# Substitutions in a minibinder against an IS200-like transposase domain

The site posed a problem of mixed chemistry. Phenylalanines and isoleucines shared one surface with tyrosines, histidines and charged side chains, spread across helices, strands and loops, and a binder had to complement them in both shape and polarity. The target was a transposase IS200-like domain-containing protein from Ignavibacteriota, and the starting design was a helical minibinder of 93 residues.

Target sequence: MIRNEFNSRKSIRLKGYDYSNPWWYYVTICVKEHRCHLGRVSKDKVELSTCGLIAKQFWEEIPKHFPDTEIDYFVVMPNHIHGIIIINESRDVIYNVPTKENYFSDISPNKRSLSVIIRTYKAAVTRECHKNENKEFQWQRNYYDRIIRNEKELFHIRKYILQNPLKWEFEKQFPINIEL

Starting binder: SEELKEKFLKKVEELYNHIKREFGGESEEIEEFIDALKELIDLIKNGAPKEEILKAMQKVVLKVPYVEYKIAADEEAQDLYNEVLKDAIEYFQ

Predicted complex (target, then binder):
């Protein structure tokens, strides 16, 4: 079950859904105030900043910290990251021996939820960005998510993540940047 | 040109109508996106300077990350948005 720790976000969860089964989540995490701390569009591509590279690396490492997860398609944009996180049900978790070396290990796998994963990810990226001379980096509070319900939705979401060429062309020609 | 402006306006109106019909009232972020589309439409219809119209279009694009969890799975919404971007590029060039 996805934790219902609302901080006034407008996330909608489907009623009656069995969140204990493997679920495919489409997730969007935005930088505070639309700031382009993660990179910029240049010459038909996104050139990642140091913070953008950190955000990419830590996203790829989510399954190392949350072994019941997998990563599908994702992309780092100048002012947000979006991608697909798969949360698999774990039935063999030994709850009574938490490890101290893994922030996520202090939480029972049966209590793991998307919100814990995203909060942990956001905090780790912020700490590392601050160590690397971007002390003003902050995420927007909360995140946006959607359960992917079938293969048709998955196809459309993957297509969207791979970026439509027109979206890249518009941002290149008419950049939407807030100076740091 | 006026032809490109009218083409752009028509596509923005199609996107606005689709989003309002399919997602209207679902969240504060969706309402803000709808409002940004409406502001863009009104500026075009009222003959605002091209620079003001561009700023309104950029505001629409800034709102997309907050609503893409809804529109990414909707093929018509994606197609309409892509057409808006195409017409915007042509108009603002």
């Amino acid at each position: 079950m996805i934790r219902n720790e609302f901080n006034s976000r407008k996330s909608i969860r489907l009623k009656g859904y069995d969140y204990s089964n493997p679920w495919w989540y489409y997730v969007t995490i935005c930088v505070k105030e639309h700031r382009c701390h993660l990179g910029r569009v240049s010459k038909d591509k996104v050139e990642l900043s140091t913070c953008g590279l950190i955000a990419k690396q830590f996203w790829e490492e989510i399954p190392k910290h949350f072994p019941d997860t997998e990563i599908d398609y994702f992309v780092v944009m100048p002012n947000h990251i979006h991608g697909i996180i798969i949360i698999n049900e774990s039935r063999d978790v030994i709850y009574n021996v938490p490890t101290k070396e893994n922030y996520f290990s202090d939480i029972s796998p049966n209590k793991r939820s998307l919100s814990v994963i995203i909060r942990t990810y956001k905090a780790a990226v912020t700490r590392e960005c601050h160590k690397n001379e971007n002390k003003e980096f902050q995420w927007q509070r909360n995140y946006y998510d959607r359960i992917i319900r079938n293969e048709k939705e998955l196809f459309h979401i993957r297509k969207y993540i791979l970026q439509n060429p027109l979206k890249w062309e518009f941002e290149k020609q008419f950049p939407i940047n807030i100076e740091l | 040109s006026e032809e490109l402006k009218e083409k752009f306006l028509k596509k923005v109106e199609e996107l606005y109508n689709h989003i309002k019909r399919e997602f209207g009232g679902e969240s504060e972020e969706i309402e803000e996106f709808i409002d940004a589309l409406k502001e863009l439409i009104d500026l075009i219809k009222n003959g605002a300077p091209k620079e003001e119209i561009l700023k309104a279009m950029q505001k629409v694009v800034l709102k997309v990350p907050y609503v893409e969890y809804k529109i990414a799975a909707d093929e018509e919404a994606q197609d309409l948005y892509n057409e808006v971007l195409k017409d915007a590029i042509e108009y603002f060039q």

Structures and outcomes alike were computed, so a prediction rather than an assay decided each verdict. The binder met the target mainly through its third and fourth helices. Each step made substitutions in the current lead, meaning the best design up to that point, and was judged against it.

## Step 1: E75D+I89E

Both substitutions fell in binder helix 4, where E75 had rested against target H156 and I89 against target E169 and F170. Carrying E75D+I89E, the binder formed a far weaker predicted interaction than the current lead, and the pair was dropped.

No reliable bound arrangement emerged. A glutamate at 89 plausibly removed nonpolar cover from target F170 while putting a negative charge beside target E169, although the shorter acid at 75 may also have contributed.

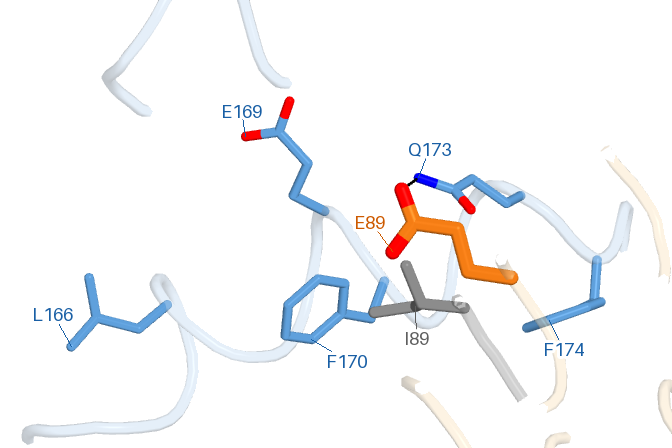
Binder substitution I89E near target E169, F170 and F174, with the old side chain in gray, the new one in orange and target residues in blue. Only one of the repeated predictions is pictured each time, with dashes for its possible hydrogen bonds; a bond that most other predictions lack is treated as absent in the text.

## Step 2: E28L+L54Q

Binder E28, in helix 2, had made no lasting contact with the target, while L54, in helix 3, had leaned on target F174. E28L+L54Q likely disfavored complex formation, and the current lead stayed.

The variant could not be placed with confidence. An amide generally offers a phenylalanine ring less hydrophobic surface than leucine does, which may account for the loss, but neither substitution was tried alone.

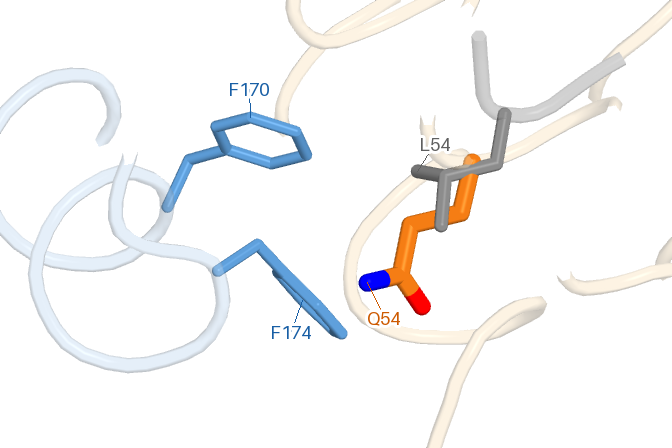
Binder substitution L54Q beside target F170 and F174.

## Step 3: E68K

Binder E68, in helix 3, had hydrogen-bonded to target Y26, H82 and Y160 and lain against the last two. The short version for E68K: likely much worse binding. It was not kept.

The bound geometry became uncertain. Lysine is longer than glutamate, opposite in charge and unable to accept hydrogen bonds when protonated, so it probably fitted poorly among these polar rings.

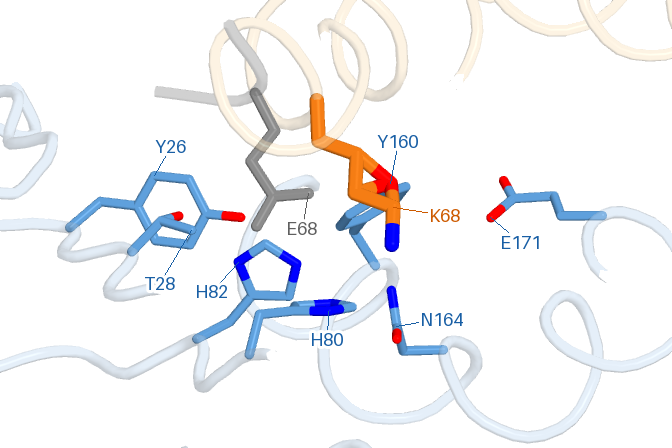
Binder substitution E68K among target Y26, T28, H82 and Y160.

## Step 4: Q78M+Q93S

Binder Q78, in helix 4, had hydrogen-bonded to the backbone of target H156 and touched target Y160. The binder's terminal Q93 had bonded to target Q173. Grafting Q78M+Q93S onto the current lead left its predicted grip about the same, and the pair was not adopted.

M78 kept the contact with target Y160 but lost the backbone bond, and S93 still reached target Q173. Elsewhere, binder Y69 came away from target R146. The hydrogen bond from position 78 appeared dispensable.

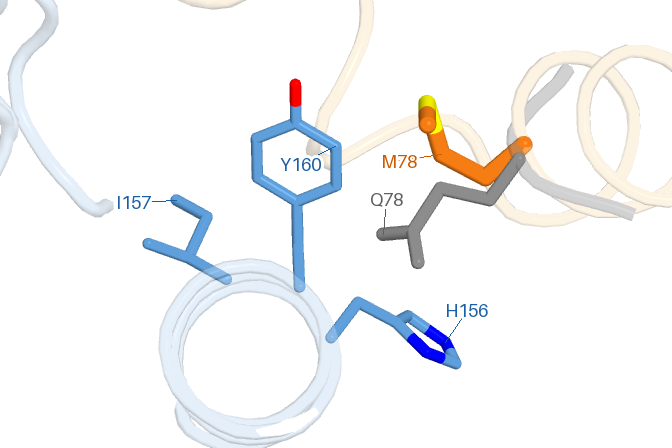
Binder substitution Q78M with target H156, I157 and Y160.

## Step 5: Q58L+A72E

In binder helix 3, Q58 had lain against target F170 and I176 and hydrogen-bonded to the backbone of target F174. Binder A72 had nestled among target Y26, I157 and Y160. Where Q58L+A72E was made, predicted affinity fell steeply, and the variant was discarded.

There was no dependable complex to inspect. Leucine could not supply the backbone bond, and glutamate would have brought bulk and charge into a largely nonpolar recess. Either or both could have caused the loss.

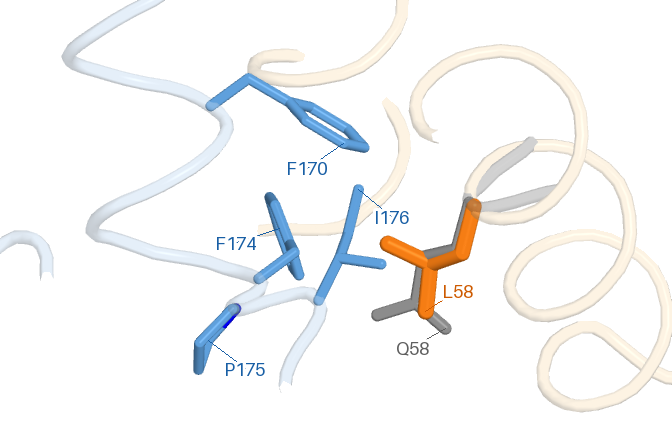
Binder substitution Q58L, laid onto the earlier design's pose, near target F170, F174 and I176.

## Step 6: L62I

Binder L62, in helix 3, had touched target loop residues H34 and I176. The computed verdict on L62I was roughly neutral for binding, so the current lead kept its leucine.

Isoleucine reached the same two residues. The side chains are alike in size and hydrophobicity, and the position of the branch seemed to matter little.

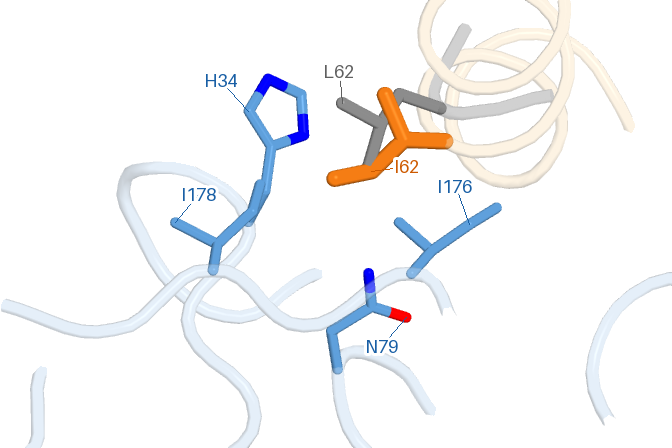
Binder substitution L62I beside target H34 and I176.

## Step 7: E29D+A73I

Binder E29, in helix 2, had touched and hydrogen-bonded to target Y144. Binder A73, in helix 3, had met target R146, E153 and I157. Carrying E29D+A73I, the binder formed a predicted interaction that about matched that of the current lead, which remained in place.

D29 preserved both interactions with target Y144, while I73 kept target R146 and I157 but lost E153. Binder Y66 traded its bond to target Q140 for bonds to the backbone of target V31 and H34. Such local rearrangements may have offset one another.

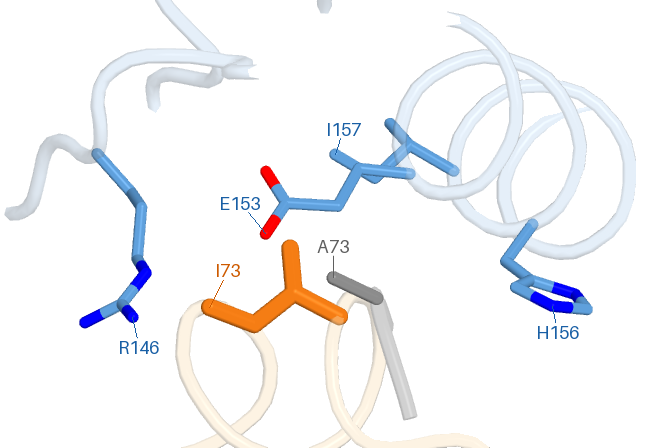
Binder substitution A73I with target R146, E153 and I157.

## Step 8: E28Y+Y69D

Binder E28 had no regular partner on the target, whereas Y69, in helix 3, had rested on target Y144 and R146. E28Y+Y69D likely disfavored complex formation and was set aside.

The modelled placement was unreliable. Replacing a broad ring with a short acid probably cost packing surface. However, both variants altered at position 28 had now fared worse, so an indirect effect there could not be excluded.

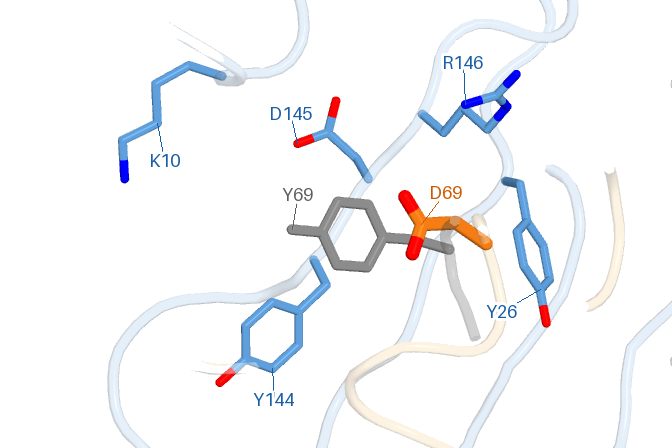
Binder substitution Y69D near target Y26, Y144 and R146.

## Step 9: I71K

Binder I71, in helix 3, had only grazed target Y160. In short, I71K meant likely far worse binding, and isoleucine was retained.

No trustworthy pose resulted, and so faint a contact did not explain so large a loss. The isoleucine may have supported the binder's own fold, or the new charge may have been poorly accommodated near the interface.

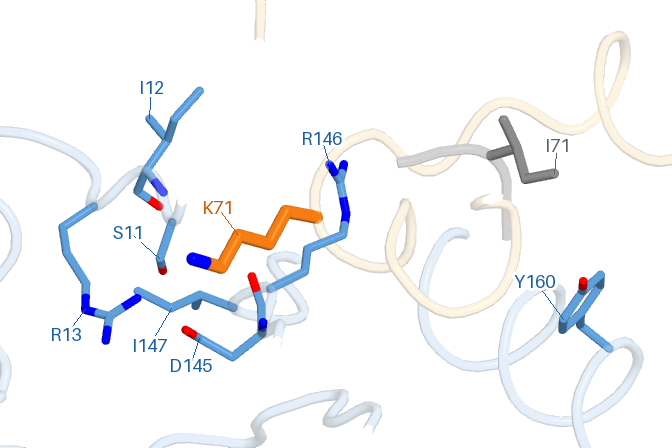
Binder substitution I71K, laid onto the earlier design's pose, with target R13, R146 and Y160.

## Step 10: Y69W+Q78A

Binder Y69 had contacted target Y144 and R146, and binder Q78 had engaged target Y160 and the H156 backbone. Adding Y69W+Q78A to the current lead left its modelled hold on the target essentially unchanged, and neither was carried forward.

W69 kept both partners and added target Y26, while A78 touched only target Y160. Nearby, binder A72 exchanged target Y26 for I161. A larger ring at 69 seemed acceptable, and the bond from 78 again looked optional, though opposing effects could have cancelled.

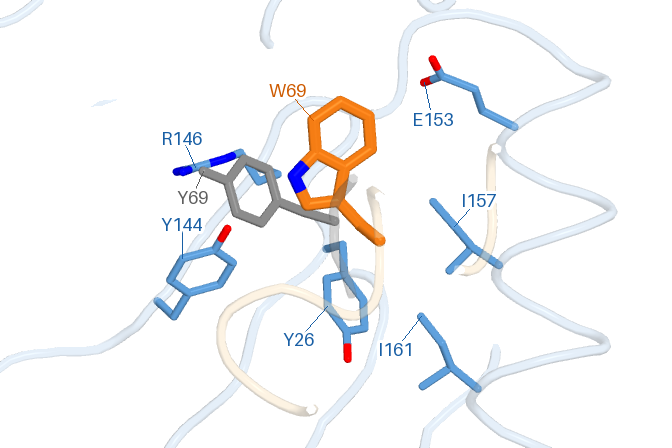
Binder substitution Y69W, with the old binder laid onto the new pose, near target Y26, Y144 and R146.

## Step 11: E68D+Y69W

Binder E68 had bonded to target Y26, H82 and Y160, and its neighbor Y69 had lain on target Y144 and R146. Where E68D+Y69W was made, expected affinity was roughly preserved, and the current lead stood.

D68 hydrogen-bonded to target Y26, T28 and H82 and sat against target Y26 and Y160. W69 touched target Y26 and R146 but not Y144. The shorter acid apparently found an alternative bonding pattern, with no net benefit in this pairing.

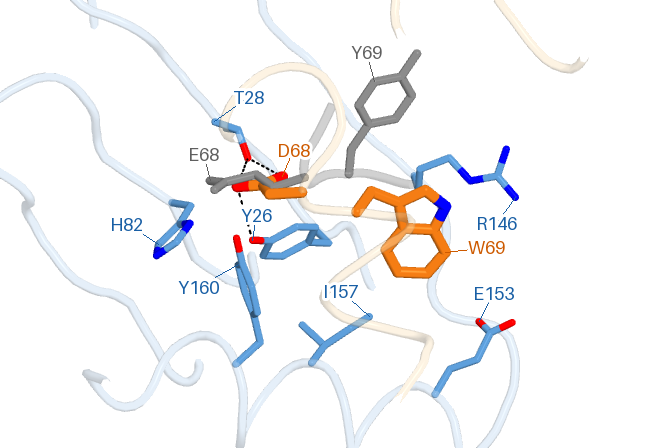
Binder substitutions E68D+Y69W among target Y26, T28, H82, R146 and Y160.

## Step 12: E68S

This substitution replaced the binder glutamate that had bonded to target Y26, H82 and Y160. The computed verdict on E68S was strongly stabilizing for binding, and the variant became the current lead.

S68 hydrogen-bonded to target Y26 and T28 and fitted against target Y26 and Y160. Binder Y69 exchanged its packing against target R146 for a hydrogen bond from its own backbone. Binder F92 gained target F170, while L85 lost target L166.

Aspartate had also reached target T28, so that bond alone was an unlikely explanation. The inference that fitted glutamate, aspartate, lysine and serine together was that this pocket preferred a small, neutral, polar group. A hydroxyl can form hydrogen bonds without the high cost of stripping water from a charge.

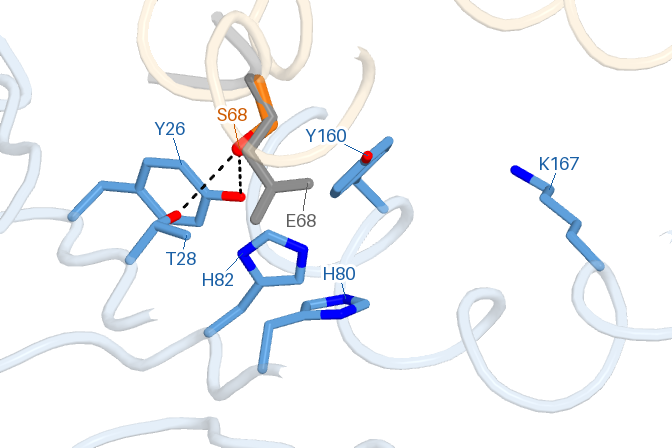
Binder substitution E68S among target Y26, T28, H82 and Y160.

## Step 13: A72L

In the current lead, now bearing S68, the methyl group of binder A72 had sat among target Y26, I157 and Y160. Carrying A72L, the binder formed a much weaker predicted interaction, so alanine stayed.

Leucine touched the same residues, but binder A73 lost target I157, Q78 lost target Y160 and F92 lost target F170. Gains elsewhere, at target Y144 and L166, did not compensate. The larger side chain probably wedged neighboring surfaces apart.

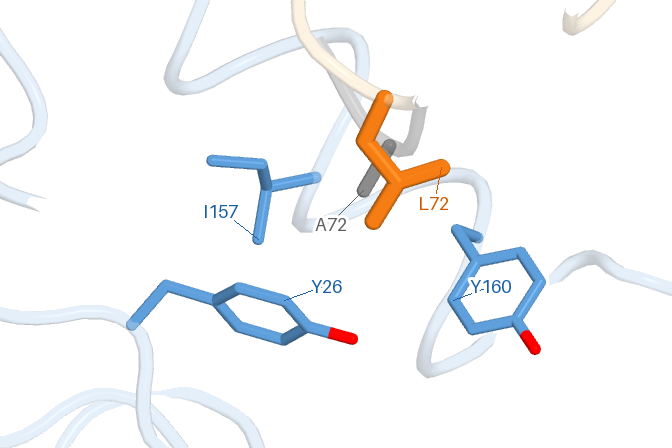
Binder substitution A72L with target Y26, I157 and Y160.

## Step 14: A72R

The same binder alanine, enclosed by target Y26, I157 and Y160, was changed to arginine. A72R likely disfavored complex formation by a wide margin and was rejected.

No well-defined binding mode was found. Leucine, arginine and glutamate (the last alongside Q58L) had all accompanied large losses despite their different chemistry, which suggested that space was the main constraint at 72.

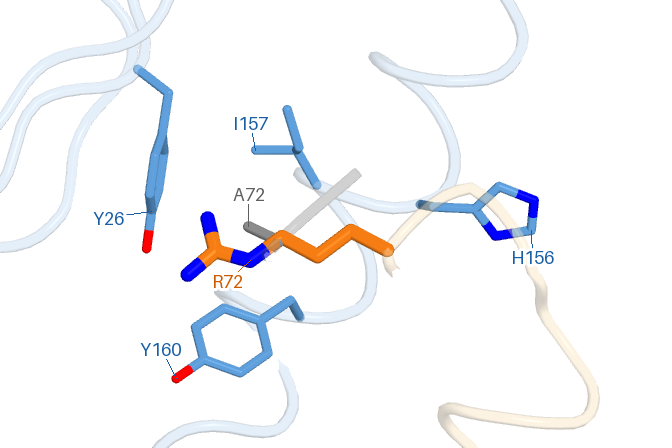
Binder substitution A72R near target Y26, H156, I157 and Y160.

## Step 15: I19V+L62I

Binder I19, in helix 1, had no persistent target contact, and L62 had touched target H34 and I176. The short version for I19V+L62I: likely better binding. Both substitutions joined the current lead.

V19 still lacked a steady partner on the target and I62 kept the same ones, so the contacts did not explain the gain. L62I alone had been neutral before S68 was present. Valine may have adjusted the binder's internal packing, or the substitutions may have acted jointly, but I19V was never isolated.

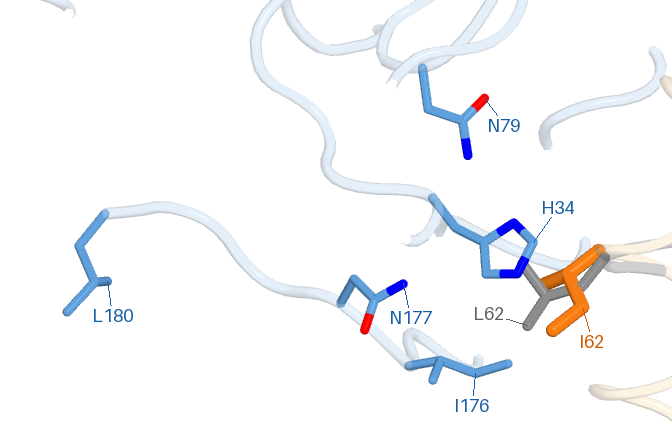
Binder substitution L62I near target H34, N79 and I176.

## Final design: I19V+L62I+E68S

The best design overall combined E68S from step 12 with I19V+L62I from step 15. It was predicted to bind far better than the starting design, and its interface was modelled with confidence.

Final binder: SEELKEKFLKKVEELYNHVKREFGGESEEIEEFIDALKELIDLIKNGAPKEEILKAMQKVVIKVPYVSYKIAADEEAQDLYNEVLKDAIEYFQ

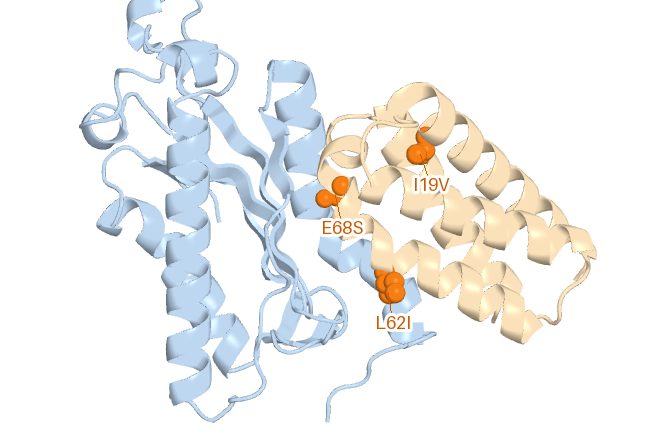
The whole final complex, with the target in pale blue, the binder in pale orange and the side chains of I19V+L62I+E68S as orange spheres.

## What the target wanted from a binder

The predictions most clearly favored small side chains where binder helix 3 crossed target Y26 and Y160. Position 68 did best with a neutral serine hydroxyl, bonded to target Y26 and T28, and position 72 with alanine.

They also favored keeping a nonpolar cover over target F170 and F174, supplied by binder L54, M57, V61, L85, A88, I89 and F92, with binder Q58 bonding to the target backbone. This rested on contacts and paired substitutions, so individual contributions remained uncertain. Binder Y66 engaged target C30, H34, Q140 and Y144 but was never varied. Binder position 69 accepted tyrosine or tryptophan and 62 accepted leucine or isoleucine, while 29, 73, 78 and 93 tolerated the replacements tried.

The predictions argued against lysine at binder positions 68 or 71 and against added bulk at 72, even when hydrophobic. More tentatively, they disfavored an acid at 69 or 89, a polar residue at 54 and the loss of the amide at 58.